Designing a nanobody against a phospholipase A2 homolog

A protein surface made largely of loops, with acidic and basic side chains close together and few hydrophobic ones between them, poses an awkward chemical problem. Polar groups give up water when a binder covers them, and each needs a suitable partner in return. The site considered here, on probable phospholipase A2 homolog 1 from flowering plants (Mesangiospermae), was such a surface.

Target sequence: MPPRSPLLALVFLAAGVLSSATSPPPPPCSRSCAALNCDSVGIRYGKYCGVGWSGCDGEEPCDDLDACCRDHDHCVDKKGLMSVKCHEKFKNCMRKVKKAGKIGFSRKCPYEMAMATMTSGMDMAIMLSQLGTQKLEL

The starting binder was a 117-residue nanobody (VHH): QVQLQESGGGLVQAGGSLRLSCKASGITVSNYIMTWYRQAPGKERELVALISRRGVTFTVDSVKGRFTISRDNVQNTVYLEMNNLKPEDTAVYYCNAEHDYTDDDYWGQGTQVTVSS

Co-folded model of the target and the binder:
């Protein structure tokens, strides 16, 4: 039996009820531009920037910085989270965006602040990746 | 009840200095993104400077090097130190408090800054 499954009807009713008092889980991907925690490790910027924060397939980045994050997400999906090359490409992307002199989508999370936060995160990720490949000589 | 009270505006000669204060009640300023905006006659309100919850600051290019935002958590007050004032800085200056995770968006009533030639 058929496409009128109670699960689809329940999901539709739950979507209507999801605006009620009970908190639903966060969506698995983003379709909207966020600007949260701009100065800390919990940063969520645009659709693609942040740990555990990624845009839905085909979503246009909110600005050029967010596009750097999308490209970084794609790079680590292919090469893994320990790829120093992915992290260095991301830092270079951010430097190019800063040099272009454009303004980002969010006034409360300006490029200067968001980029400083994410550069610090990439420097940590690069250091951890290099420690993971280091051999002990004993 | 939340209140943001700006003070320290007034009339000043070009090249002069002022310090604006925004005293908060009903919130703790260190839990909010605190921002100074200004609105000149006939213009849109524009961001001037902000200070994050962790105390990281940003100022727009037009006032960088002249204006400094700071915060005193003991006095629950945010400041805008304005130096080398120019006639184009003439505006009503507003204090704003925004939260990352709630819809909290509080505004003061504004303080007039007038810079004469």
């Amino acid at each position: 039996m058929p496409p009128r499954s109670p699960l689809l009807a329940l999901v539709f009713l739950a979507a209507g009820v999801l605006s009620s008092a009970t908190s639903p889980p966060p969506p698995p991907c983003s379709r909207s531009c966020a600007a949260l925690n701009c100065d800390s490790v919990g940063i969520r910027y645009g659709k693609y920037c942040g740990v555990g924060w990624s845009g839905c397939d085909g979503e246009e980045p909110c600005d050029d910085l967010d596009a750097c994050c999308r490209d970084h997400d794609h790079c680590v999906d292919k090469k893994g989270l320990m790829s120093v090359k992915c992290h260095e490409k991301f830092k270079n992307c951010m430097r190019k965006v800063k040099k272009a002199g454009k303004i980002g989508f969010s006034r409360k999370c300006p490029y200067e602040m968001a980029m400083a936060t994410m550069t610090s995160g990439m420097d940590m990720a690069i250091m951890l990746s290099q420690l993971g490949t280091q051999k002990l000589e004993l | 009840q939340v209140q943001l009270q700006e003070s320290g505006g007034g009339l000043v000669q070009a090249g002069g200095s002022l310090r604006l204060s925004c005293k908060a009640s009903g919130i703790t300023v260190s839990n909010y993104i605190m921002t100074w905006y200004r609105q000149a006659p006939g213009k849109e309100r524009e961001l001037v400077a902000l200070i994050s919850r962790r105390g990281v600051t940003f100022t727009v290019d037009s006032v960088k090097g002249r204006f400094t935002i700071s915060r005193d958590n003991v006095q629950n007050t945010v400041y805008l130190e304005m130096n080398n004032l120019k006639p184009e800085d003439t505006a009503v200056y507003y204090c704003n408090a925004e939260h990352d995770y709630t819809d909290d968006d509080y505004w003061g009533q504004g303080t007039q800054v007038t810079v004469s030639s």

All structures were computed, and every verdict on binding was a prediction drawn from the score of a modeled interface, with nothing measured. Residues are numbered sequentially along each chain, without an antibody numbering scheme, and CDR1 to CDR3 are the binder's three variable loops. Each variant was made from the current lead, the best design up to that point, and compared with it. The first lead was the starting nanobody, which the modeling could not place on the target with confidence.

Variant 1. The mutation S to E at position 52, in CDR2, was predicted to impair binding. It replaced a small hydroxyl side chain with a longer, negatively charged one. Neither design had a reliable placement on the target, so no contact could be blamed, and S52 was kept.

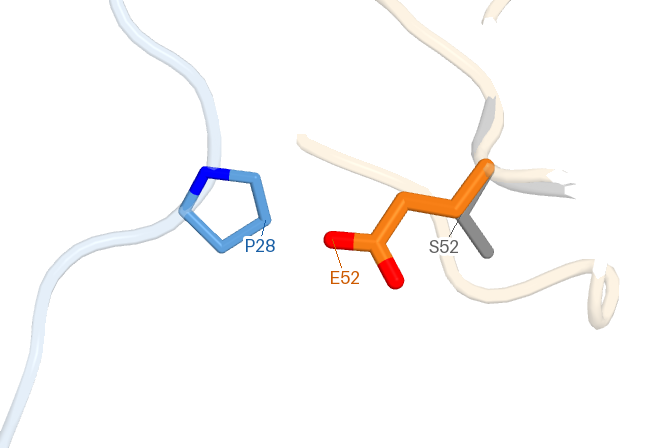
S to E at position 52 near target P28, with the old binder laid onto the new pose; in these close-ups the old side chain is gray, the new one orange and target residues blue. In every panel, a dashed line is a polar contact in that particular model; the text counts only contacts that most of the models share.

Variant 2. Changing I to E at position 33, in CDR1, ranked worse. A branched hydrocarbon became a carboxylate, which is costly to bury without a partner. The binding pose remained uncertain, however, so that cost was only a possible explanation. The lead retained I33.

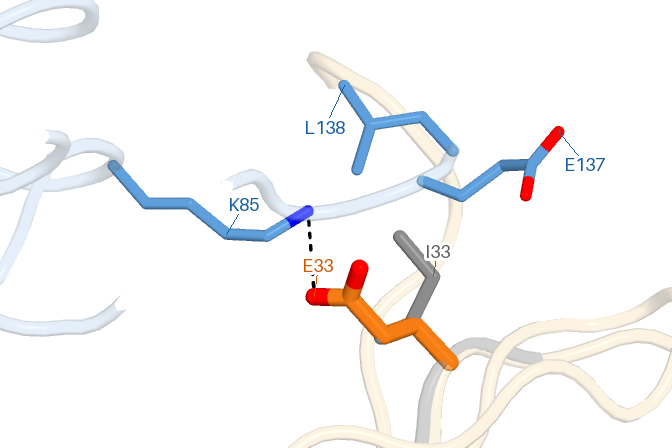
I to E at position 33, with target K85, E137 and L138 and the old binder laid onto the new pose.

Variant 3. With F to I at position 58, in CDR2, the design was inferior by the score. The side chain stayed hydrophobic but traded a flat ring for a smaller, branched shape. Without a dependable pose there were no contacts to compare, and the mutation was dropped.

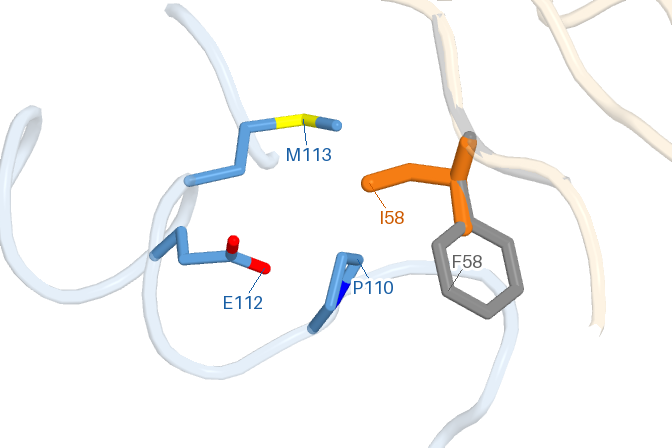
F to I at position 58 beside target P110, E112 and M113, with the old binder laid onto the new pose.

Variant 4. Three mutations, I to K at position 33, R to Y at position 54 and Y to F at position 101, were together expected to hurt. They added a positive charge to CDR1, removed one from CDR2 and took a hydroxyl from CDR3. The pose was still unresolved and their effects could not be separated. None was carried forward.

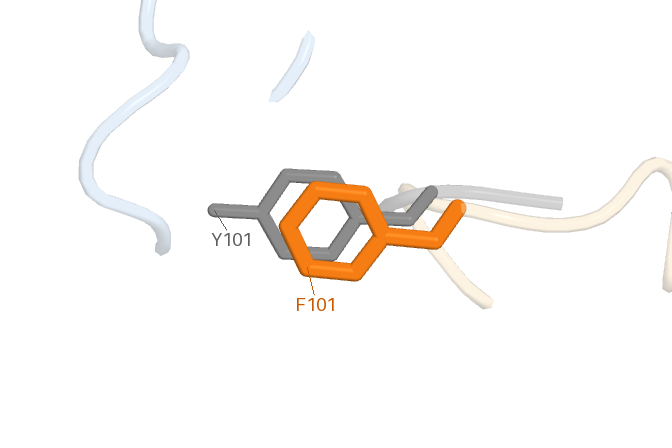
Y to F at position 101, with the old binder laid onto the new pose and no target residue close enough to draw.

Variant 5. The mutation S to N at position 52 was predicted to be damaging. Asparagine is neutral and forms hydrogen bonds, as serine does, so charge alone seemed unlikely to explain both results at this position. Both replacements were larger than serine, although no trustworthy pose showed whether size mattered. Serine stayed.

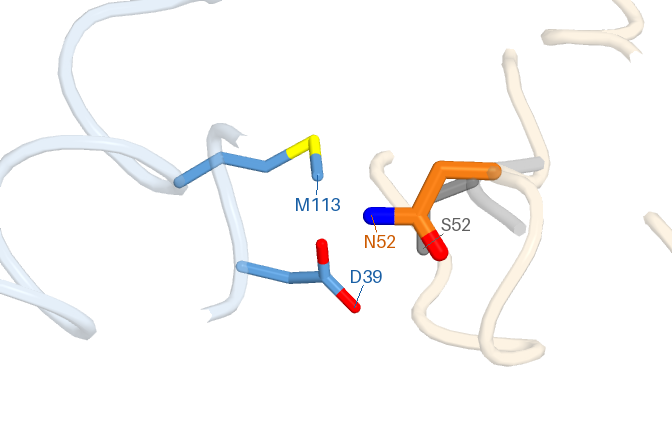
S to N at position 52, shown with target D39 and M113.

Variant 6. Replacing D with N at position 100, in CDR3, ranked worse. This nearly preserved the side chain's shape while removing its charge. The result hinted that an acid was useful here, but the placement was too uncertain to identify a partner. The starting design remained the lead.

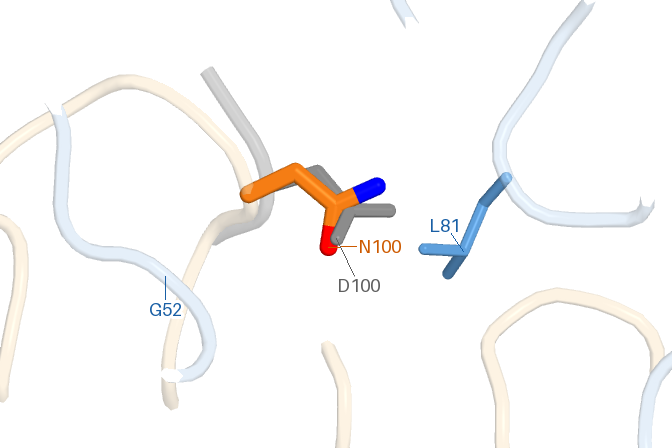
D to N at position 100, with target G52 and L81 and the old binder laid onto the new pose.

Variant 7. The mutation E to I at position 98, in CDR3, was predicted to improve binding. The nanobody now adopted a credible pose, with I98 resting against target R107 and K108. An acid might seem the natural partner for two basic residues, but arginine and lysine carry their charges at the ends of hydrocarbon stems. Isoleucine plausibly covered those stems while leaving the tips free for other partners. This variant became the current lead.

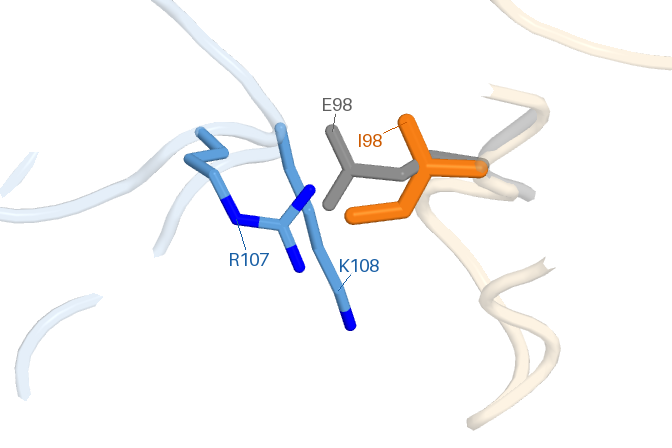
E to I at position 98 beside target R107 and K108, with the old binder laid onto the new pose.

Variant 8. Changing D to G at position 105, in CDR3, was predicted to impair binding severely. In the lead, D105 formed a salt bridge, a close pairing of opposite charges, with target R107. Glycine had no side chain to supply it, and the pose was no longer reliable. The bridge probably helped anchor CDR3, though glycine could also have loosened the loop. D105 was retained.

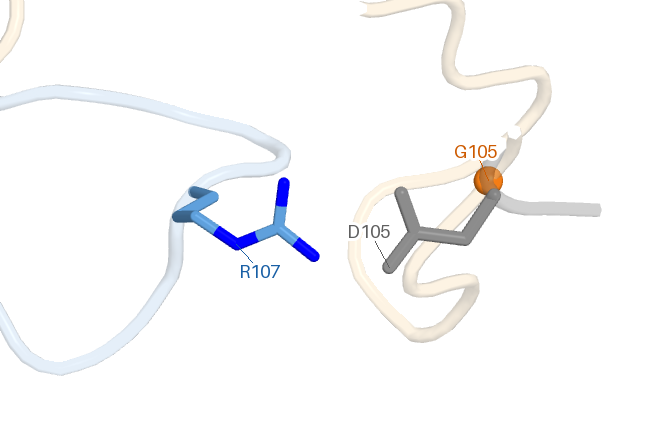
D to G at position 105 near target R107, with the variant laid onto the earlier design's pose.

Variant 9. With S to W at position 52, the design ranked far worse. Binder S52 had fitted against target D39 and made a hydrogen bond to it, whereas the tryptophan variant could not be placed with confidence. Serine had now outranked three larger residues, suggesting a tight space suited to a small hydrogen-bond donor. The lead was unchanged.

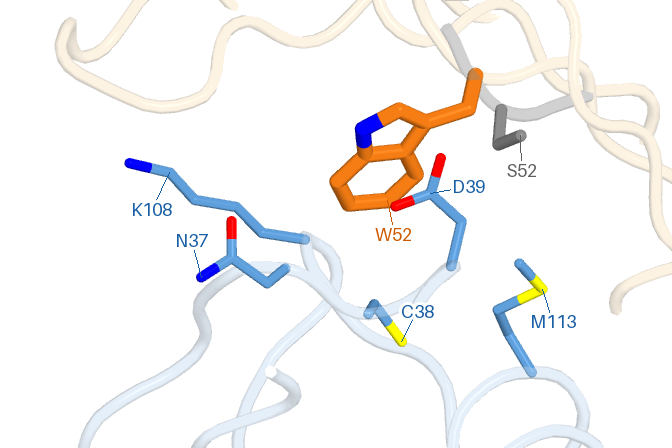
S to W at position 52, with target N37, C38, D39, K108 and M113.

Variant 10. The mutation I to F at position 98 was expected to hurt substantially. Isoleucine had lain against target R107 and K108, and with phenylalanine the defined pose disappeared. Hydrophobicity alone was apparently insufficient, perhaps because a broad, rigid ring could not fit where the compact side chain did. I98 stayed.

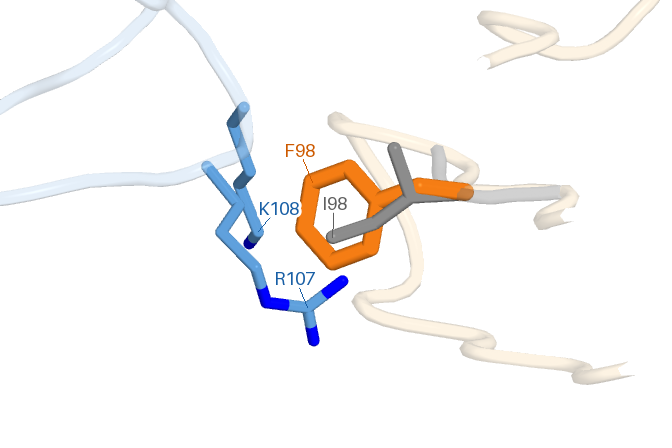
I to F at position 98 beside target R107 and K108, with the variant laid onto the earlier design's pose.

Variant 11. Changing R to G at position 54 was predicted to be tolerated, leaving the ranking about level. Binder R54 had leaned on target D39 without a salt bridge, and glycine only grazed it. Elsewhere, binder Y101 gained contact with target N37. Either the arginine contributed little or the new contact offset its loss. With no clear gain, the lead kept R54.

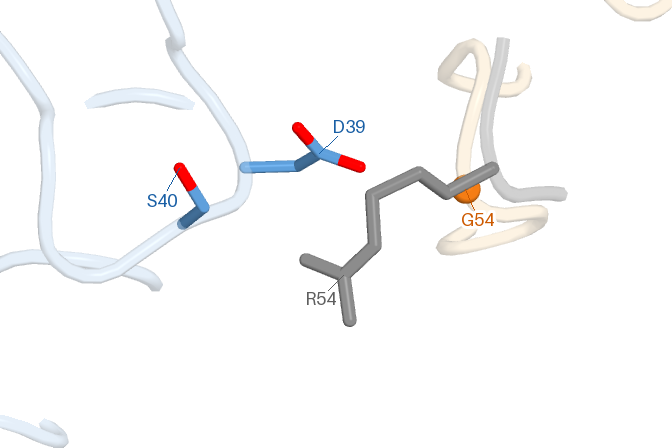
R to G at position 54, shown with target D39 and S40.

Variant 12. The mutation I to V at position 33 was inferior by the score. Yet valine sat against target K108, which isoleucine had only brushed. Binder D100 also gained a backbone hydrogen bond to K108, and binder D103 a salt bridge to it. In exchange, D100 lost its hydrogen bond to the target's N37 backbone, and binder T102 lost a backbone hydrogen bond to K108. These mixed changes did not clearly explain the result, and isoleucine was kept.

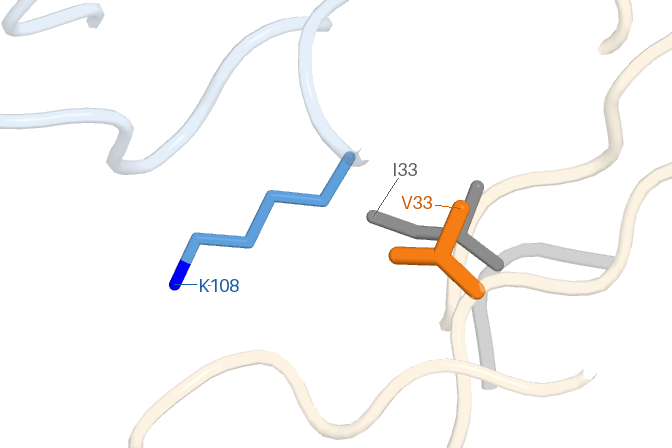
V in place of I at position 33, beside target K108.

Variant 13. Two mutations, D to E at position 100 and D to E at position 105, were jointly predicted to be advantageous. Each lengthened an acid by one carbon. Binder E100 kept the hydrogen bond to the target's N37 backbone, added a backbone hydrogen bond to K108 and reached L36, while E105 preserved the bridge to R107. Binder I33 and D103 gained packing and a salt bridge, respectively, with target K108. Against this, binder F58 and V60 lost contact with target A116 and E112, respectively, and binder N96 lost a hydrogen bond to R107. Holding N37 and K108 at once may have helped, but neither mutation was tested alone. Both entered the new lead.

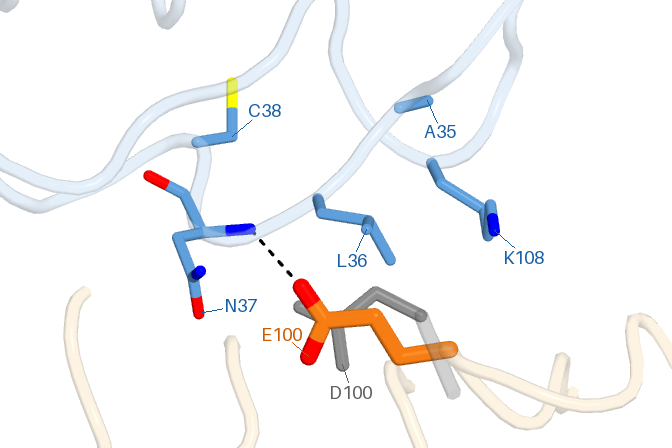
D to E at position 100, with target A35, L36, N37, C38 and K108.

Variant 14. With I to W at position 33, the design ranked worse. Isoleucine had touched target K108, whereas tryptophan spread across C38, D39, K108 and M113, and binder I98 gained contact with target R107. The contacts did not account for the decline, though the ring may have crowded the site or shielded D39 from water. Since the smaller valine had also ranked worse, isoleucine seemed near the preferred size, and it remained.

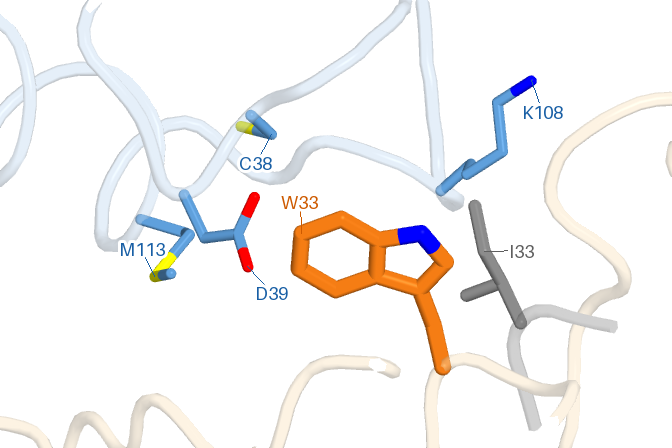
I to W at position 33 among target C38, D39, K108 and M113.

Variant 15. The combination of I to L at position 33, V to L at position 56 and E to I at position 105 was predicted to be very damaging. In the lead, I33 had contacted target K108, V56 had rested on D39 and M113, and E105 had paired with R107. The variant had no convincing pose. Losing the acid at 105 was a likely contributor, given variant 8, but either leucine could have shared the blame. All three mutations were discarded.

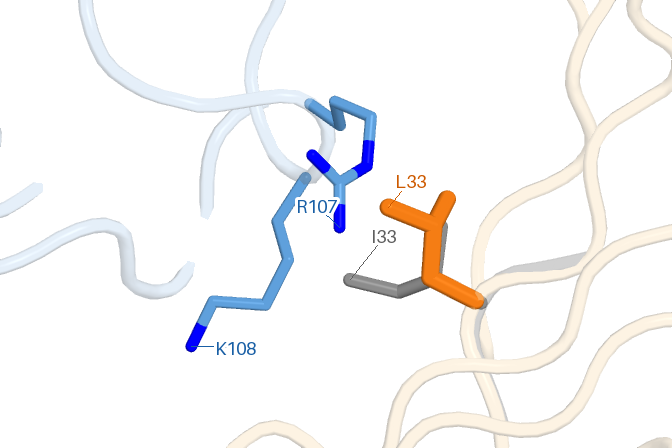
I to L at position 33 near target R107 and K108, with the variant laid onto the earlier design's pose.

Variant 16. The mutation V to G at position 56, in CDR2, was expected to help. Valine's packing against target D39 and M113 gave way to a backbone hydrogen bond with D39. Removing the side chain may have let the loop approach the carboxylate and offer it a polar partner. Elsewhere, binder Y37 gained a hydrogen bond to target R107, binder K64 a salt bridge to E112, and binder R54 a contact with S40, while binder L47 left P110. This became the current lead.

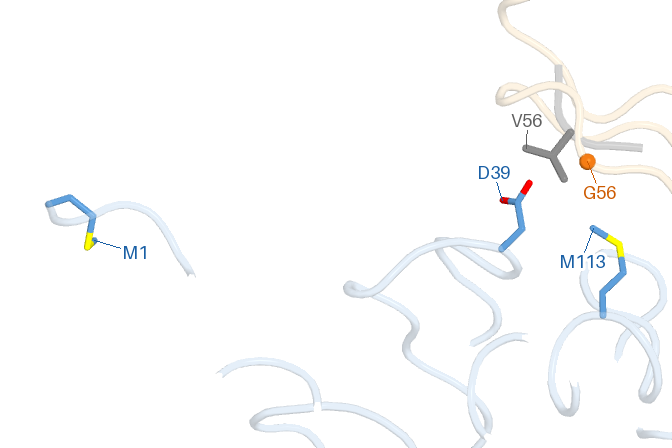
V to G at position 56, shown with target M1, D39 and M113.

Variant 17. Together, V to F at position 29, F to H at position 58 and E to D at position 105 were superior by the score. Position 29, in CDR1, made no lasting target contact before or after. Binder H58 kept phenylalanine's packing on target P110 and E112, gave up M113 and added a hydrogen bond to E112, as a ring with polar nitrogens can. D105 maintained the bridge to target R107, which gained a hydrogen bond from binder N96 and packing from I98. Binder Y37 lost its packing on R107, and binder R54 its packing on D39 and S40. Histidine offered an appealing explanation, but no single mutation could be credited. All three were kept.

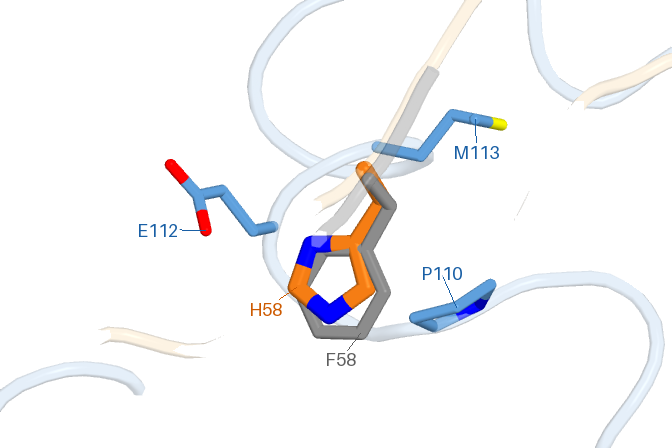
F to H at position 58 beside target P110, E112 and M113.

Variant 17 was the best design overall. It ranked far better than the start, with a predicted interface of moderate confidence. It carried V to F at position 29, V to G at 56, F to H at 58, E to I at 98 and D to E at 100, while position 105 had returned to its original D.

Final sequence: QVQLQESGGGLVQAGGSLRLSCKASGITFSNYIMTWYRQAPGKERELVALISRRGGTHTVDSVKGRFTISRDNVQNTVYLEMNNLKPEDTAVYYCNAIHEYTDDDYWGQGTQVTVSS

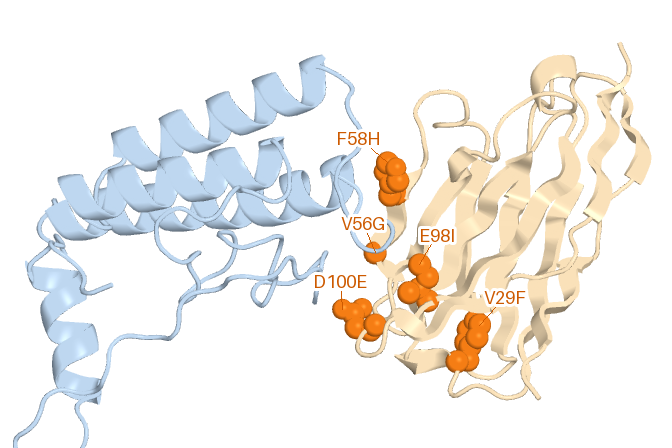
The whole final complex, with the target pale blue, the binder pale orange and side chains that differ from the start as orange spheres.

The predictions favored a binder that engaged both the stems and the charges of target R107 and K108. Compact aliphatic side chains, binder I98 and I33, supplied the packing, while an acid at 105, either D or E, paired with R107 and D103 paired with K108. Binder N96 added a hydrogen bond to R107, and E100 linked the target's N37 backbone to K108. At target D39, the preference was for small residues able to make hydrogen bonds, S52 through its hydroxyl and G56 through its backbone.

Around target P110, E112 and M113, the favored design combined hydrophobic packing from binder L50, a polar ring at H58 and a positive charge at K64. Binder D61 lay close to the like charge of E112, a possible liability that was never tested. The predictions argued against removing the acid at 105, enlarging S52, placing a bulky ring at 98 or 33, or otherwise replacing I33. On this site they favored close fit and well-matched polar partners over added bulk.